Computed interface edits in a nanobody directed at a CMP/dCMP-type deaminase domain

The target was a CMP/dCMP-type deaminase domain-containing protein from the Terrabacteria group, and the sequence used may be one domain of a longer protein. Enzymes of this family typically use a bound zinc ion to remove an amino group from cytosine nucleotides.

Target sequence: MCGTVGAAIETATGDVFVGVCVDTASSLGFCAEHSAAAAMLTAGQSEIVRMVAVDRHGAVLAPCGRCREFIIQLDEANVDTLVMTDLDSSIALRELLPFR

The site considered here was built largely from strands. Target residues Asp15 to Val20 formed one stretch, with Gly6, Ala7, Ala8, Glu10, Arg50, Val52, Val54, Met84 and Asp86 on other strand segments. Ser35 and Ala39 came from helices, and Arg56, His57, Gly58, Val60 and Leu87 from loops. The surface was therefore mostly hydrophobic, with a few acidic and polar points.

The binder was a nanobody of 125 residues, numbered sequentially along the chain.

Starting nanobody sequence: QVQLVESGGGSVQAGGSLRLSCAASGNTDSIFLMGWFRQGPGKEREGVASIITAAGLPYYTDSVKGRFTISQDNAKNTIYLQMNSLKPEDTAMYFCAGLGAGGGSWNSAKDYNYWGRGTQVTVSS

Backbone model:
């Protein structure tokens, strides 16, 4: 059962990939950011300029530490990915990694 | 189940405007991306505009930028497509679509899970 988080990723070429959270009873799932990134990678792209994640009720959520690290490792330019923090605000992904 | 119902199609002269509506009903909590596709005679279905419903973030194909505006009313589970400065090449069957499972591209029809029946837009010269 999945639906706690949805995500969208905009690439440097202007393409947009979306994904939903994959959840399992044994915690074998992964976040919506991973689903969106997997679609992007399958299309042969890795540089992300902007992203957003939301919960089931539409609230914007900051990506978890696991998703932040995953996105950074896909392309070194992704330290500059703009992550939405609400409907009108964003922050660079590097600013969400104070312990990294 | 999710149902999508389009309305607002019709005929208009070039330069005119139409506003399409798409009302979603059923288990809509899982739909994160909604949008519009169109298909002209003998052509493939192409993405026109979509919106990330929670964030209000819109995407448009290049041929409609500046002329079409997608918007939403979450209280009514409805999205709209305001189509201004219409051209004969905008003539097509317009479909509302929703994505709520898996991953994909905003403008790739095969990635969308839910579809409406379509509403015809005809722009005469």
């Amino acid at each position: 059962m999945c639906g706690t988080v949805g995500a969208a990723i905009e690439t440097a070429t202007g393409d947009v990939f979306v994904g939903v959270c994959v959840d399992t009873a044994s915690s074998l799932g992964f976040c919506a950011e991973h689903s969106a990134a997997a679609a992007m990678l399958t299309a042969g792209q890795s540089e992300i300029v902007r992203m957003v994640a939301v919960d089931r009720h539409g609230a914007v959520l900051a990506p978890c530490g696991r998703c932040r690290e995953f996105i950074i490792q896909l392309d070194e330019a992704n330290v500059d990915t703009l992550v939405m923090t609400d409907l009108d605000s964003s922050i660079a992904l590097r600013e969400l990694l104070p312990f990294r | 189940q999710v149902q999508l119902v389009e309305s607002g199609g019709g005929s208009v002269q070039a330069g005119g405007s139409l506003r399409l509506s798409c009302a979603a009903s059923g288990n809509t909590d899982s739909i994160f991306l909604m949008g519009w596709f169109r298909q002209g005679p003998g052509k493939e279905r192409e993405g026109v505009a979509s919106i990330i419903t929670a964030a209000g973030l819109p995407y448009y194909t290049d041929s409609v930028k500046g002329r079409f505006t997608i918007s939403q009313d979450n209280a009514k589970n409805t999205i709209y497509l305001q189509m201004n400065s219409l051209k004969p090449e905008d003539t097509a069957m317009y479909f509302c679509a929703g994505l709520g499972a898996g991953g994909g591209s905003w403008n790739s029809a095969k990635d969308y899970n839910y579809w409406g029946r379509g509403t015809q837009v005809t722009v005469s010269s």

In the starting model, binder residues Gly102, Gly104 and Trp106, all in CDR3, formed backbone-to-backbone hydrogen bonds with target Val20, Val18 and Val16. Around them, binder Phe32 and Leu33 (CDR1), Ala54 and Tyr59 (CDR2) and Ser105 (CDR3) made side-chain contacts. All structures and outcomes described here were computed by a structure prediction model, and none has been tested by experiment. Each mutant was compared with the current lead, the best design up to that point.

The first mutant carried glycine 102 to aspartate, in CDR3. Gly102 paired with target Val20 through a backbone hydrogen bond. Summary for glycine 102 to aspartate: a large predicted setback. The model gave no reliable placement for Asp102, and the starting design remained the current lead. A likely reason is that a charged side chain suits the surroundings of a valine poorly.

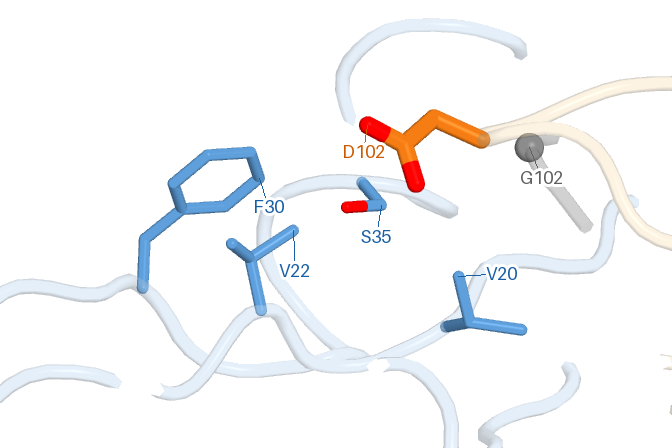
Glycine 102 to aspartate, with the old residue in gray, the new side chain in orange and target residues Val20, Val22, Phe30 and Ser35 in blue. Each close-up shows one of several predicted models, with close polar atoms joined by dashes; some don't hold up in repeat predictions, and the text doesn't count them.

The next mutant changed glycine 104 to histidine, also in CDR3. Gly104 shared a backbone hydrogen bond with target Val18. According to the structural model, glycine 104 to histidine greatly decreased binding to the target. His104 could not be positioned with confidence, and the lead was unchanged. The ring was probably too large for a position previously filled by a residue with no side chain.

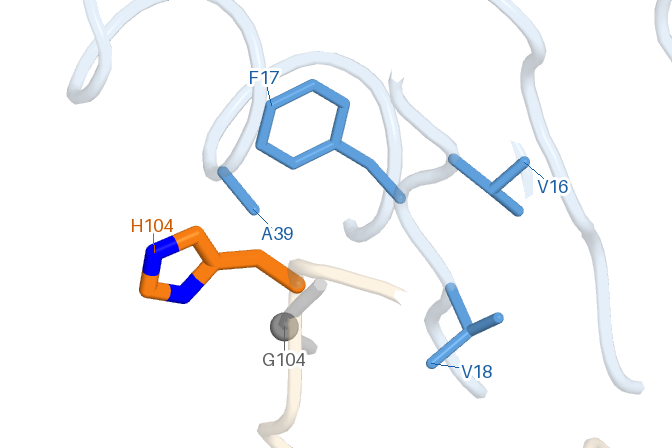
Glycine 104 to histidine, shown with target residues Val16, Phe17, Val18 and Ala39.

Two edits were then made together: leucine 57 to alanine in CDR2 and glycine 100 to phenylalanine in CDR3. Leu57 made only marginal contact with target Met84, and Gly100 only marginal contact with target Val20. Record for the substitution set leucine 57 to alanine with glycine 100 to phenylalanine; predicted standing against the running best: underperforms it. Neither new residue had a dependable modelled position, and the lead stayed as it was. The contacts do not show which edit was responsible.

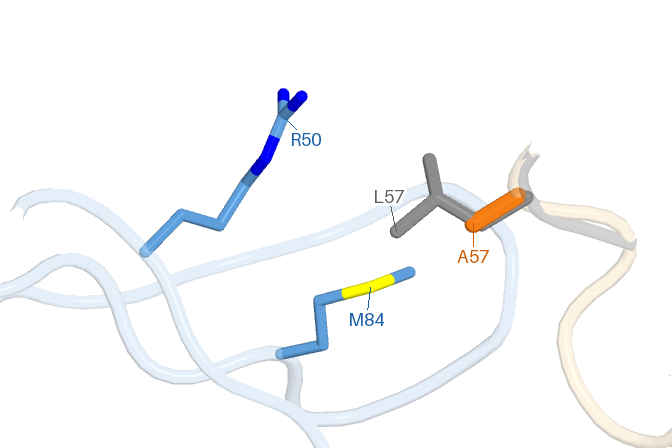
Leucine 57 to alanine, with the mutant laid onto the earlier design's pose and target residues Arg50 and Met84 drawn.

Position 104 was edited again, from glycine to arginine. The glycine still held its backbone hydrogen bond with target Val18. Summary for glycine 104 to arginine: a large predicted setback. Arg104 had no trustworthy placement, and the lead was kept. Arginine is both long and charged, and either property could plausibly be unwelcome beside a valine.

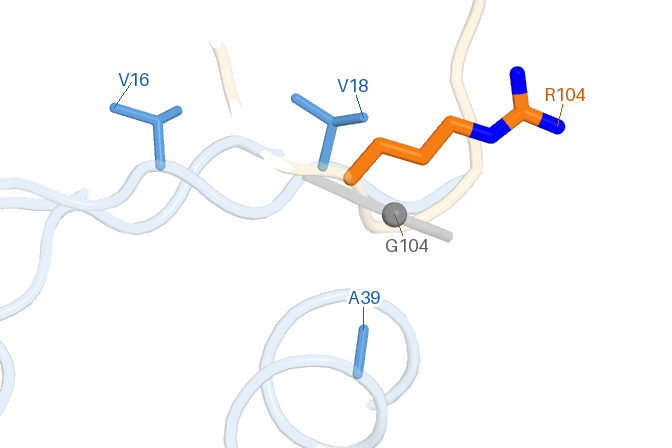
Glycine 104 to arginine, shown with target residues Val16, Val18 and Ala39.

The following mutant combined alanine 54 to arginine, in CDR2, with glycine 104 to arginine. Ala54 packed against target Val54, while Gly104 made its backbone bond to target Val18. According to the structural model, this pair of edits greatly decreased binding to the target. Neither arginine was placed reliably, and the lead did not change. Because the position 104 edit had given a similarly large predicted loss alone, this mutant says little about arginine at position 54.

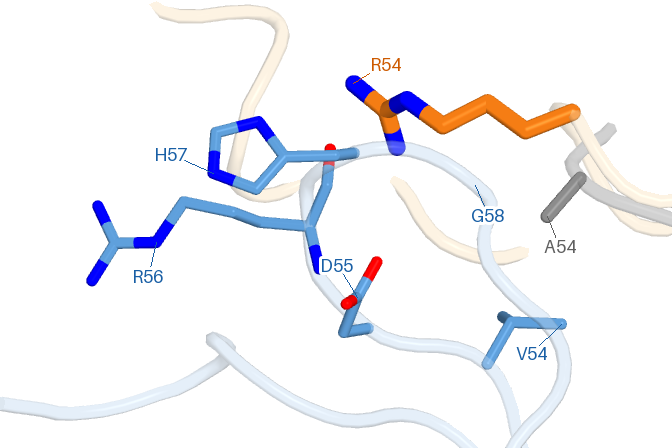
Alanine 54 to arginine, shown with target residues Val54, Asp55, Arg56, His57 and Gly58.

Glycine 104 was next replaced by tyrosine, again at the backbone hydrogen bond with target Val18. Record for the substitution glycine 104 to tyrosine; predicted standing against the running best: far underperforms it. The position of Tyr104 was uncertain in the model, and the lead was retained. Tyrosine carries no charge, so size is the simplest inferred explanation shared with histidine and arginine.

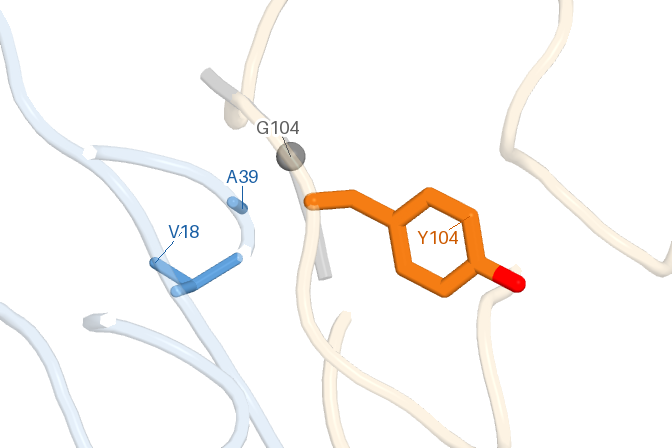
Glycine 104 to tyrosine, shown with target residues Val18 and Ala39.

In CDR2, tyrosine 59 was changed to lysine. Tyr59 packed its side chain against target Val16. Summary for tyrosine 59 to lysine: a predicted setback. Lys59 was not confidently positioned, and the lead stood. Lysine lacks the aromatic ring that tyrosine could lay against a hydrophobic residue, which may account for the loss.

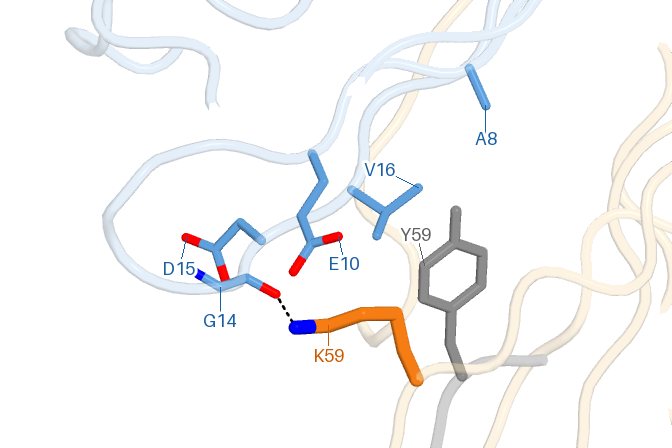
Tyrosine 59 to lysine, shown with target residues Ala8, Glu10, Gly14, Asp15 and Val16.

Glycine 103 to serine came next, in CDR3. Gly103 sat between two backbone-pairing glycines and only grazed target Val18, Gly19 and Ala39. According to the structural model, glycine 103 to serine increased binding to the target, and this mutant became the current lead. Ser103 packed against target Ser35. The small polar side chain probably suited this polar neighbor.

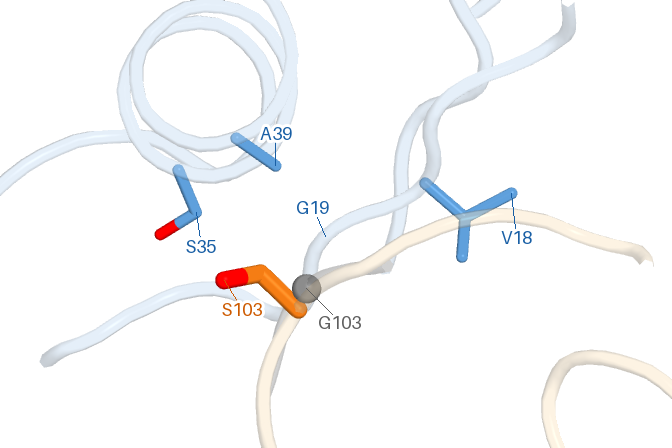
Glycine 103 to serine, shown with target residues Val18, Gly19, Ser35 and Ala39.

On that lead, glycine 104 to phenylalanine was paired with serine 105 to valine. Gly104 held the backbone bond to target Val18. The Ser105 side chain hydrogen-bonded to the backbone of target Val16 and packed on target Phe17. Record for the substitution set glycine 104 to phenylalanine with serine 105 to valine; predicted standing against the running best: far underperforms it. Neither residue had a well-defined place, and the lead carrying Ser103 was kept. Valine's side chain cannot form the hydrogen bond that serine made, but the share of each edit cannot be separated.

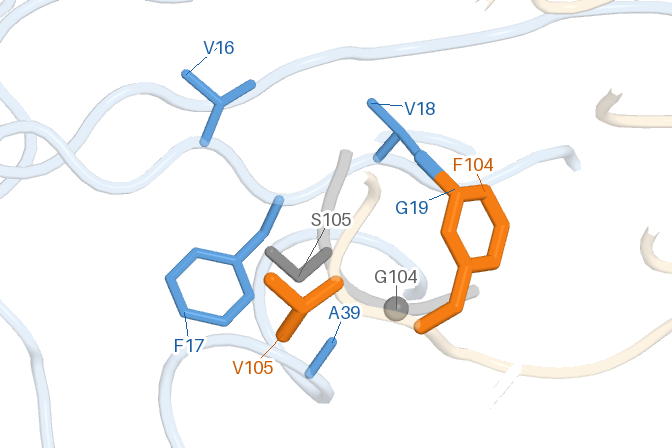
Glycine 104 to phenylalanine with serine 105 to valine, shown with target residues Val16, Phe17, Val18, Gly19 and Ala39.

Leucine 57 to phenylalanine was then tried alone in CDR2. In this lead, Leu57 packed on target Val52 and Met84. Summary for leucine 57 to phenylalanine: a predicted setback. Phe57 kept both contacts and added target Leu87, yet the lead was not displaced. The contacts do not explain this result.

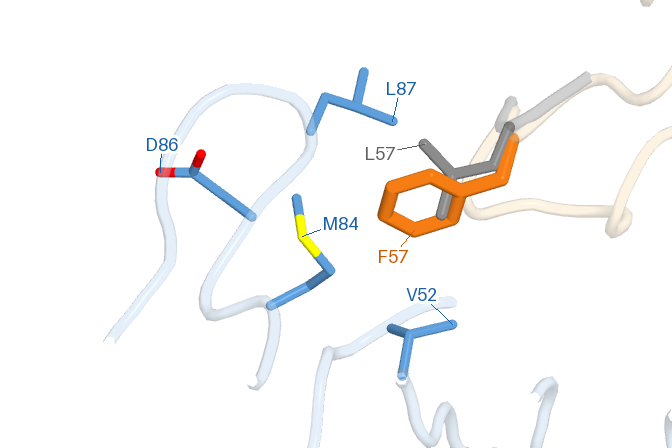
Leucine 57 to phenylalanine, shown with target residues Val52, Met84, Asp86 and Leu87.

The next mutant joined alanine 54 to lysine, in CDR2, with tryptophan 106 to isoleucine, in CDR3. Ala54 now made only slight contact with target His57 and Gly58. Trp106 packed on target Val16 and shared a backbone hydrogen bond with it. According to the structural model, the two edits together increased binding to the target, and both were carried into the new lead. The Lys54 side chain hydrogen-bonded to the backbone of target Arg56 and packed on target His57. Ile106 kept its bonds and packing at target Val16 and also reached target Val18. Nearby, unedited Ile52 and Ala55 gained packing on target Val54 and Gly58. Lysine's long polar side chain offers a hydrogen bond that alanine's cannot, though the gain cannot be assigned to either edit.

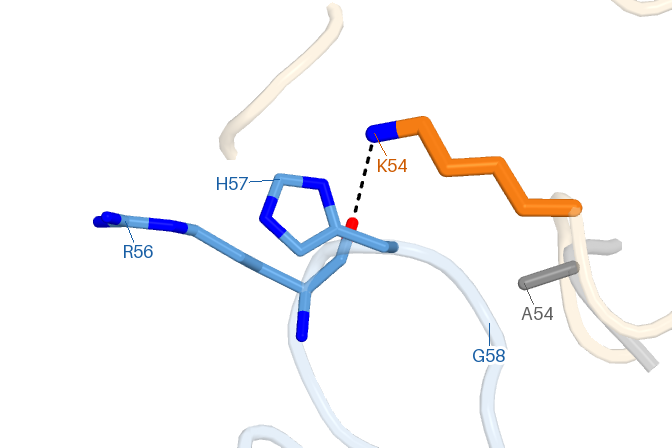
Alanine 54 to lysine, shown with target residues Arg56, His57 and Gly58.

Glycine 102 and glycine 104 were next both changed to serine. These residues made the backbone hydrogen bonds with target Val20 and Val18. Record for the substitution set glycine 102 to serine with glycine 104 to serine; predicted standing against the running best: far underperforms it. Neither serine was modelled with confidence, and the lead was unchanged. Two adjacent strand-pairing points were altered at once, so the result does not reveal which of them mattered.

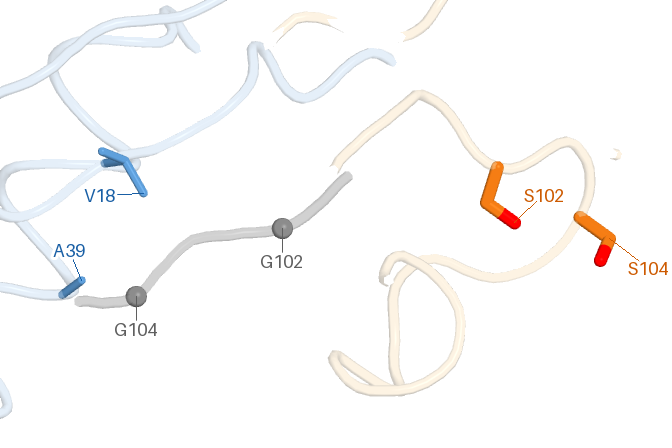
Glycine 102 to serine with glycine 104 to serine, with the mutant laid onto the earlier design's pose and target residues Val18 and Ala39 drawn.

Leucine 99 to arginine followed, near the start of CDR3. Leu99 lay close to target Val18 and Val20 but touched them only lightly. Summary for leucine 99 to arginine: a large predicted setback. Arg99 had no secure modelled position, and the lead remained in place. A positive charge beside two valines is a probable cause.

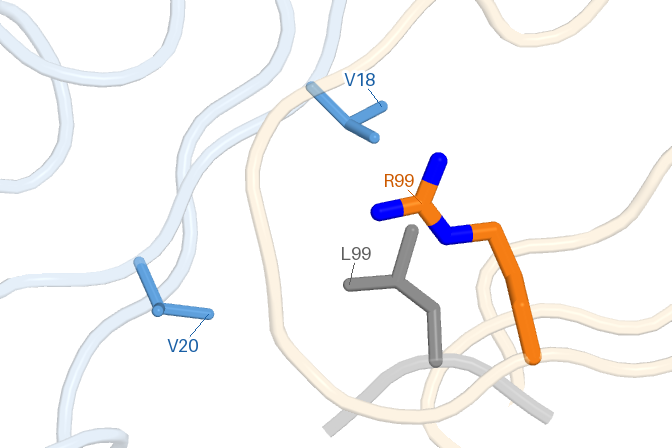
Leucine 99 to arginine, shown with target residues Val18 and Val20.

Serine 105 to histidine was the next edit in CDR3. In this lead, Ser105 packed on target Phe17. According to the structural model, serine 105 to histidine increased binding to the target, and it was carried forward. His105 still packed on target Phe17, and it also packed on and hydrogen-bonded to target Asp15. Histidine is larger than serine and can pair with an acidic residue, which fits the added contacts.

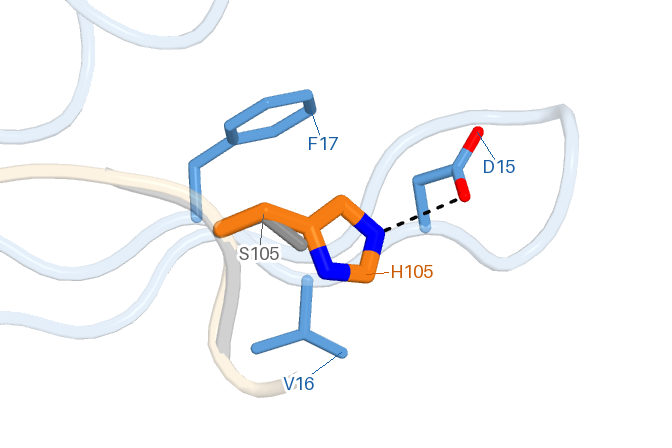
Serine 105 to histidine, shown with target residues Asp15, Val16 and Phe17.

A further mutant combined lysine 54 to leucine with leucine 99 to asparagine. Lys54 bonded to the backbone of target Arg56 and packed on target His57, while Leu99 lightly touched target Val18 and Val20. Record for the substitution set lysine 54 to leucine with leucine 99 to asparagine; predicted standing against the running best: far underperforms it. Leu54 packed on target Arg56 without the hydrogen bond, and Asn99 made no lasting contact. Binder Phe32 lost its packing on target Ala7 and Val54, and binder Leu33 its packing on target Val18. The lead was kept. Both edits mismatched polarity with their surroundings, but their effects cannot be told apart.

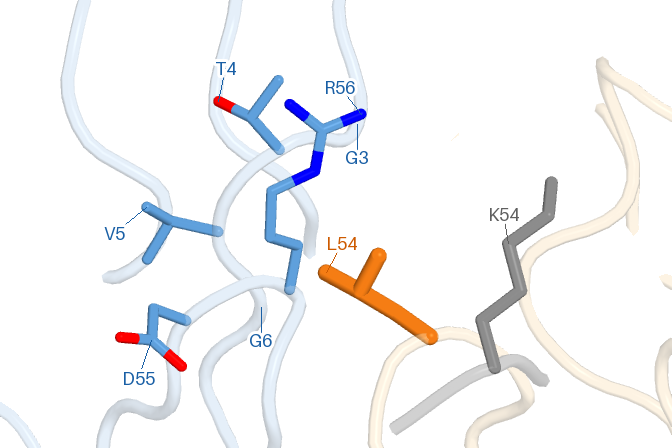
Lysine 54 to leucine, with the old binder laid onto the new pose and target residues Gly3, Thr4, Val5, Gly6, Asp55 and Arg56 drawn.

Two phenylalanines were then introduced together: alanine 55 to phenylalanine in CDR2 and leucine 99 to phenylalanine in CDR3. Ala55 packed on target Gly58, and Leu99 had its light contact with target Val18 and Val20. Summary for alanine 55 to phenylalanine with leucine 99 to phenylalanine: a predicted improvement. Both edits entered the current lead. Phe55 packed on target Val52, Val54, Gly58, Val60, Met84, Asp86 and Leu87, and Phe99 on target Val18, Gly19 and Val20. Some packing by binder Leu33, Ile52 and Leu57 was lost. Large aromatic side chains probably covered more of this hydrophobic surface, although the edits were not tested separately.

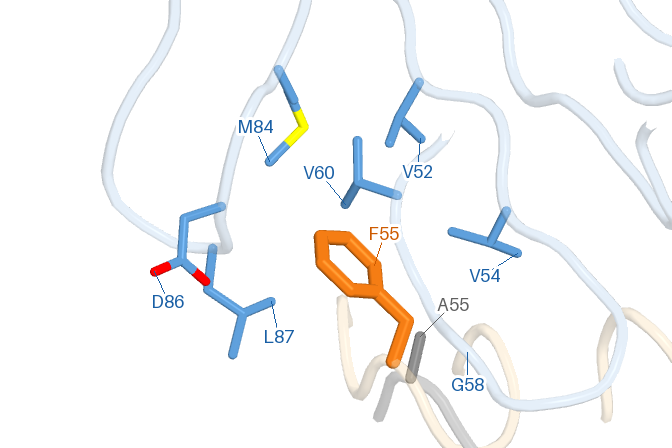
Alanine 55 to phenylalanine, shown with target residues Val52, Val54, Gly58, Val60, Met84, Asp86 and Leu87.

Glycine 104 to alanine was then examined at the backbone bond with target Val18. According to the structural model, glycine 104 to alanine left binding to the target about the same, so the lead kept its glycine. Ala104 preserved the hydrogen bond with target Val18, and binder Lys54 regained its bond to the backbone of target Arg56. A single methyl group was apparently small enough to fit.

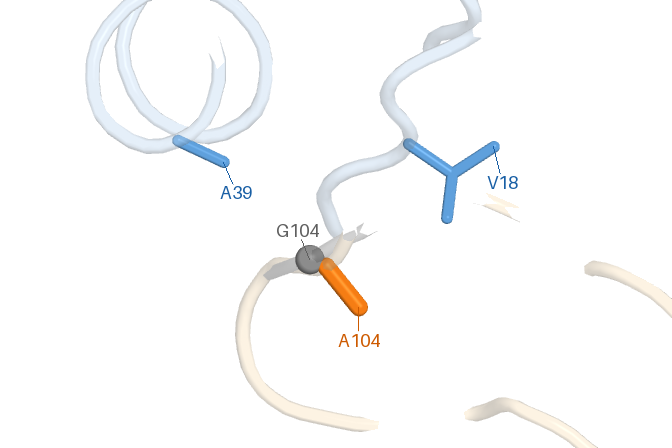
Glycine 104 to alanine, shown with target residues Val18 and Ala39.

The best design overall was therefore the lead carrying Lys54, Phe55, Phe99, Ser103, His105 and Ile106. It was predicted to be far better than the starting nanobody, with a confidently modelled interface.

Final nanobody sequence: QVQLVESGGGSVQAGGSLRLSCAASGNTDSIFLMGWFRQGPGKEREGVASIITKFGLPYYTDSVKGRFTISQDNAKNTIYLQMNSLKPEDTAMYFCAGFGAGSGHINSAKDYNYWGRGTQVTVSS

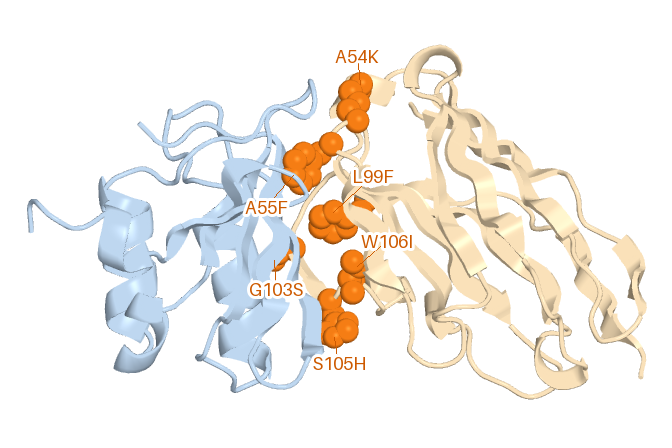
The whole final complex, with the target in pale blue, the binder in pale orange and the side chains that differ from the start as orange spheres.

Taken together, the predictions favor a binder whose CDR3 pairs with the target strand from Val16 to Val20. In the final model, binder positions 102, 104 and 106 made the backbone hydrogen bonds. Position 104 should stay very small: glycine and alanine ranked about equally, while histidine, arginine and tyrosine each cost much of the predicted binding. Glycine is the safest choice at 102, where aspartate was poor alone and serine was seen only alongside a second edit. Serine suited 103, next to target Ser35. Isoleucine at 106 kept the pairing, but its benefit was never separated from that of Lys54.

Around this core, the predictions favor side chains matched to their neighbors. Position 105 gained from histidine, which reached target Asp15 and Phe17. Position 99 faces valines and appears to want a hydrophobic residue. Arginine there was strongly unfavorable, and phenylalanine did well in company with Phe55. Phe55 itself spans the hydrophobic patch around target Val52, Val54, Met84 and Leu87. Lysine at 54 suits the loop at target Arg56 and His57, although every edit there was paired with another. Tyrosine is preferred to lysine at 59, where it contacted target Glu10 and Val16 in the final model. Leucine is preferred to phenylalanine at 57, for reasons the contacts do not show. The main things to avoid are bulk at position 104 and charge against the valines facing positions 99 and 102.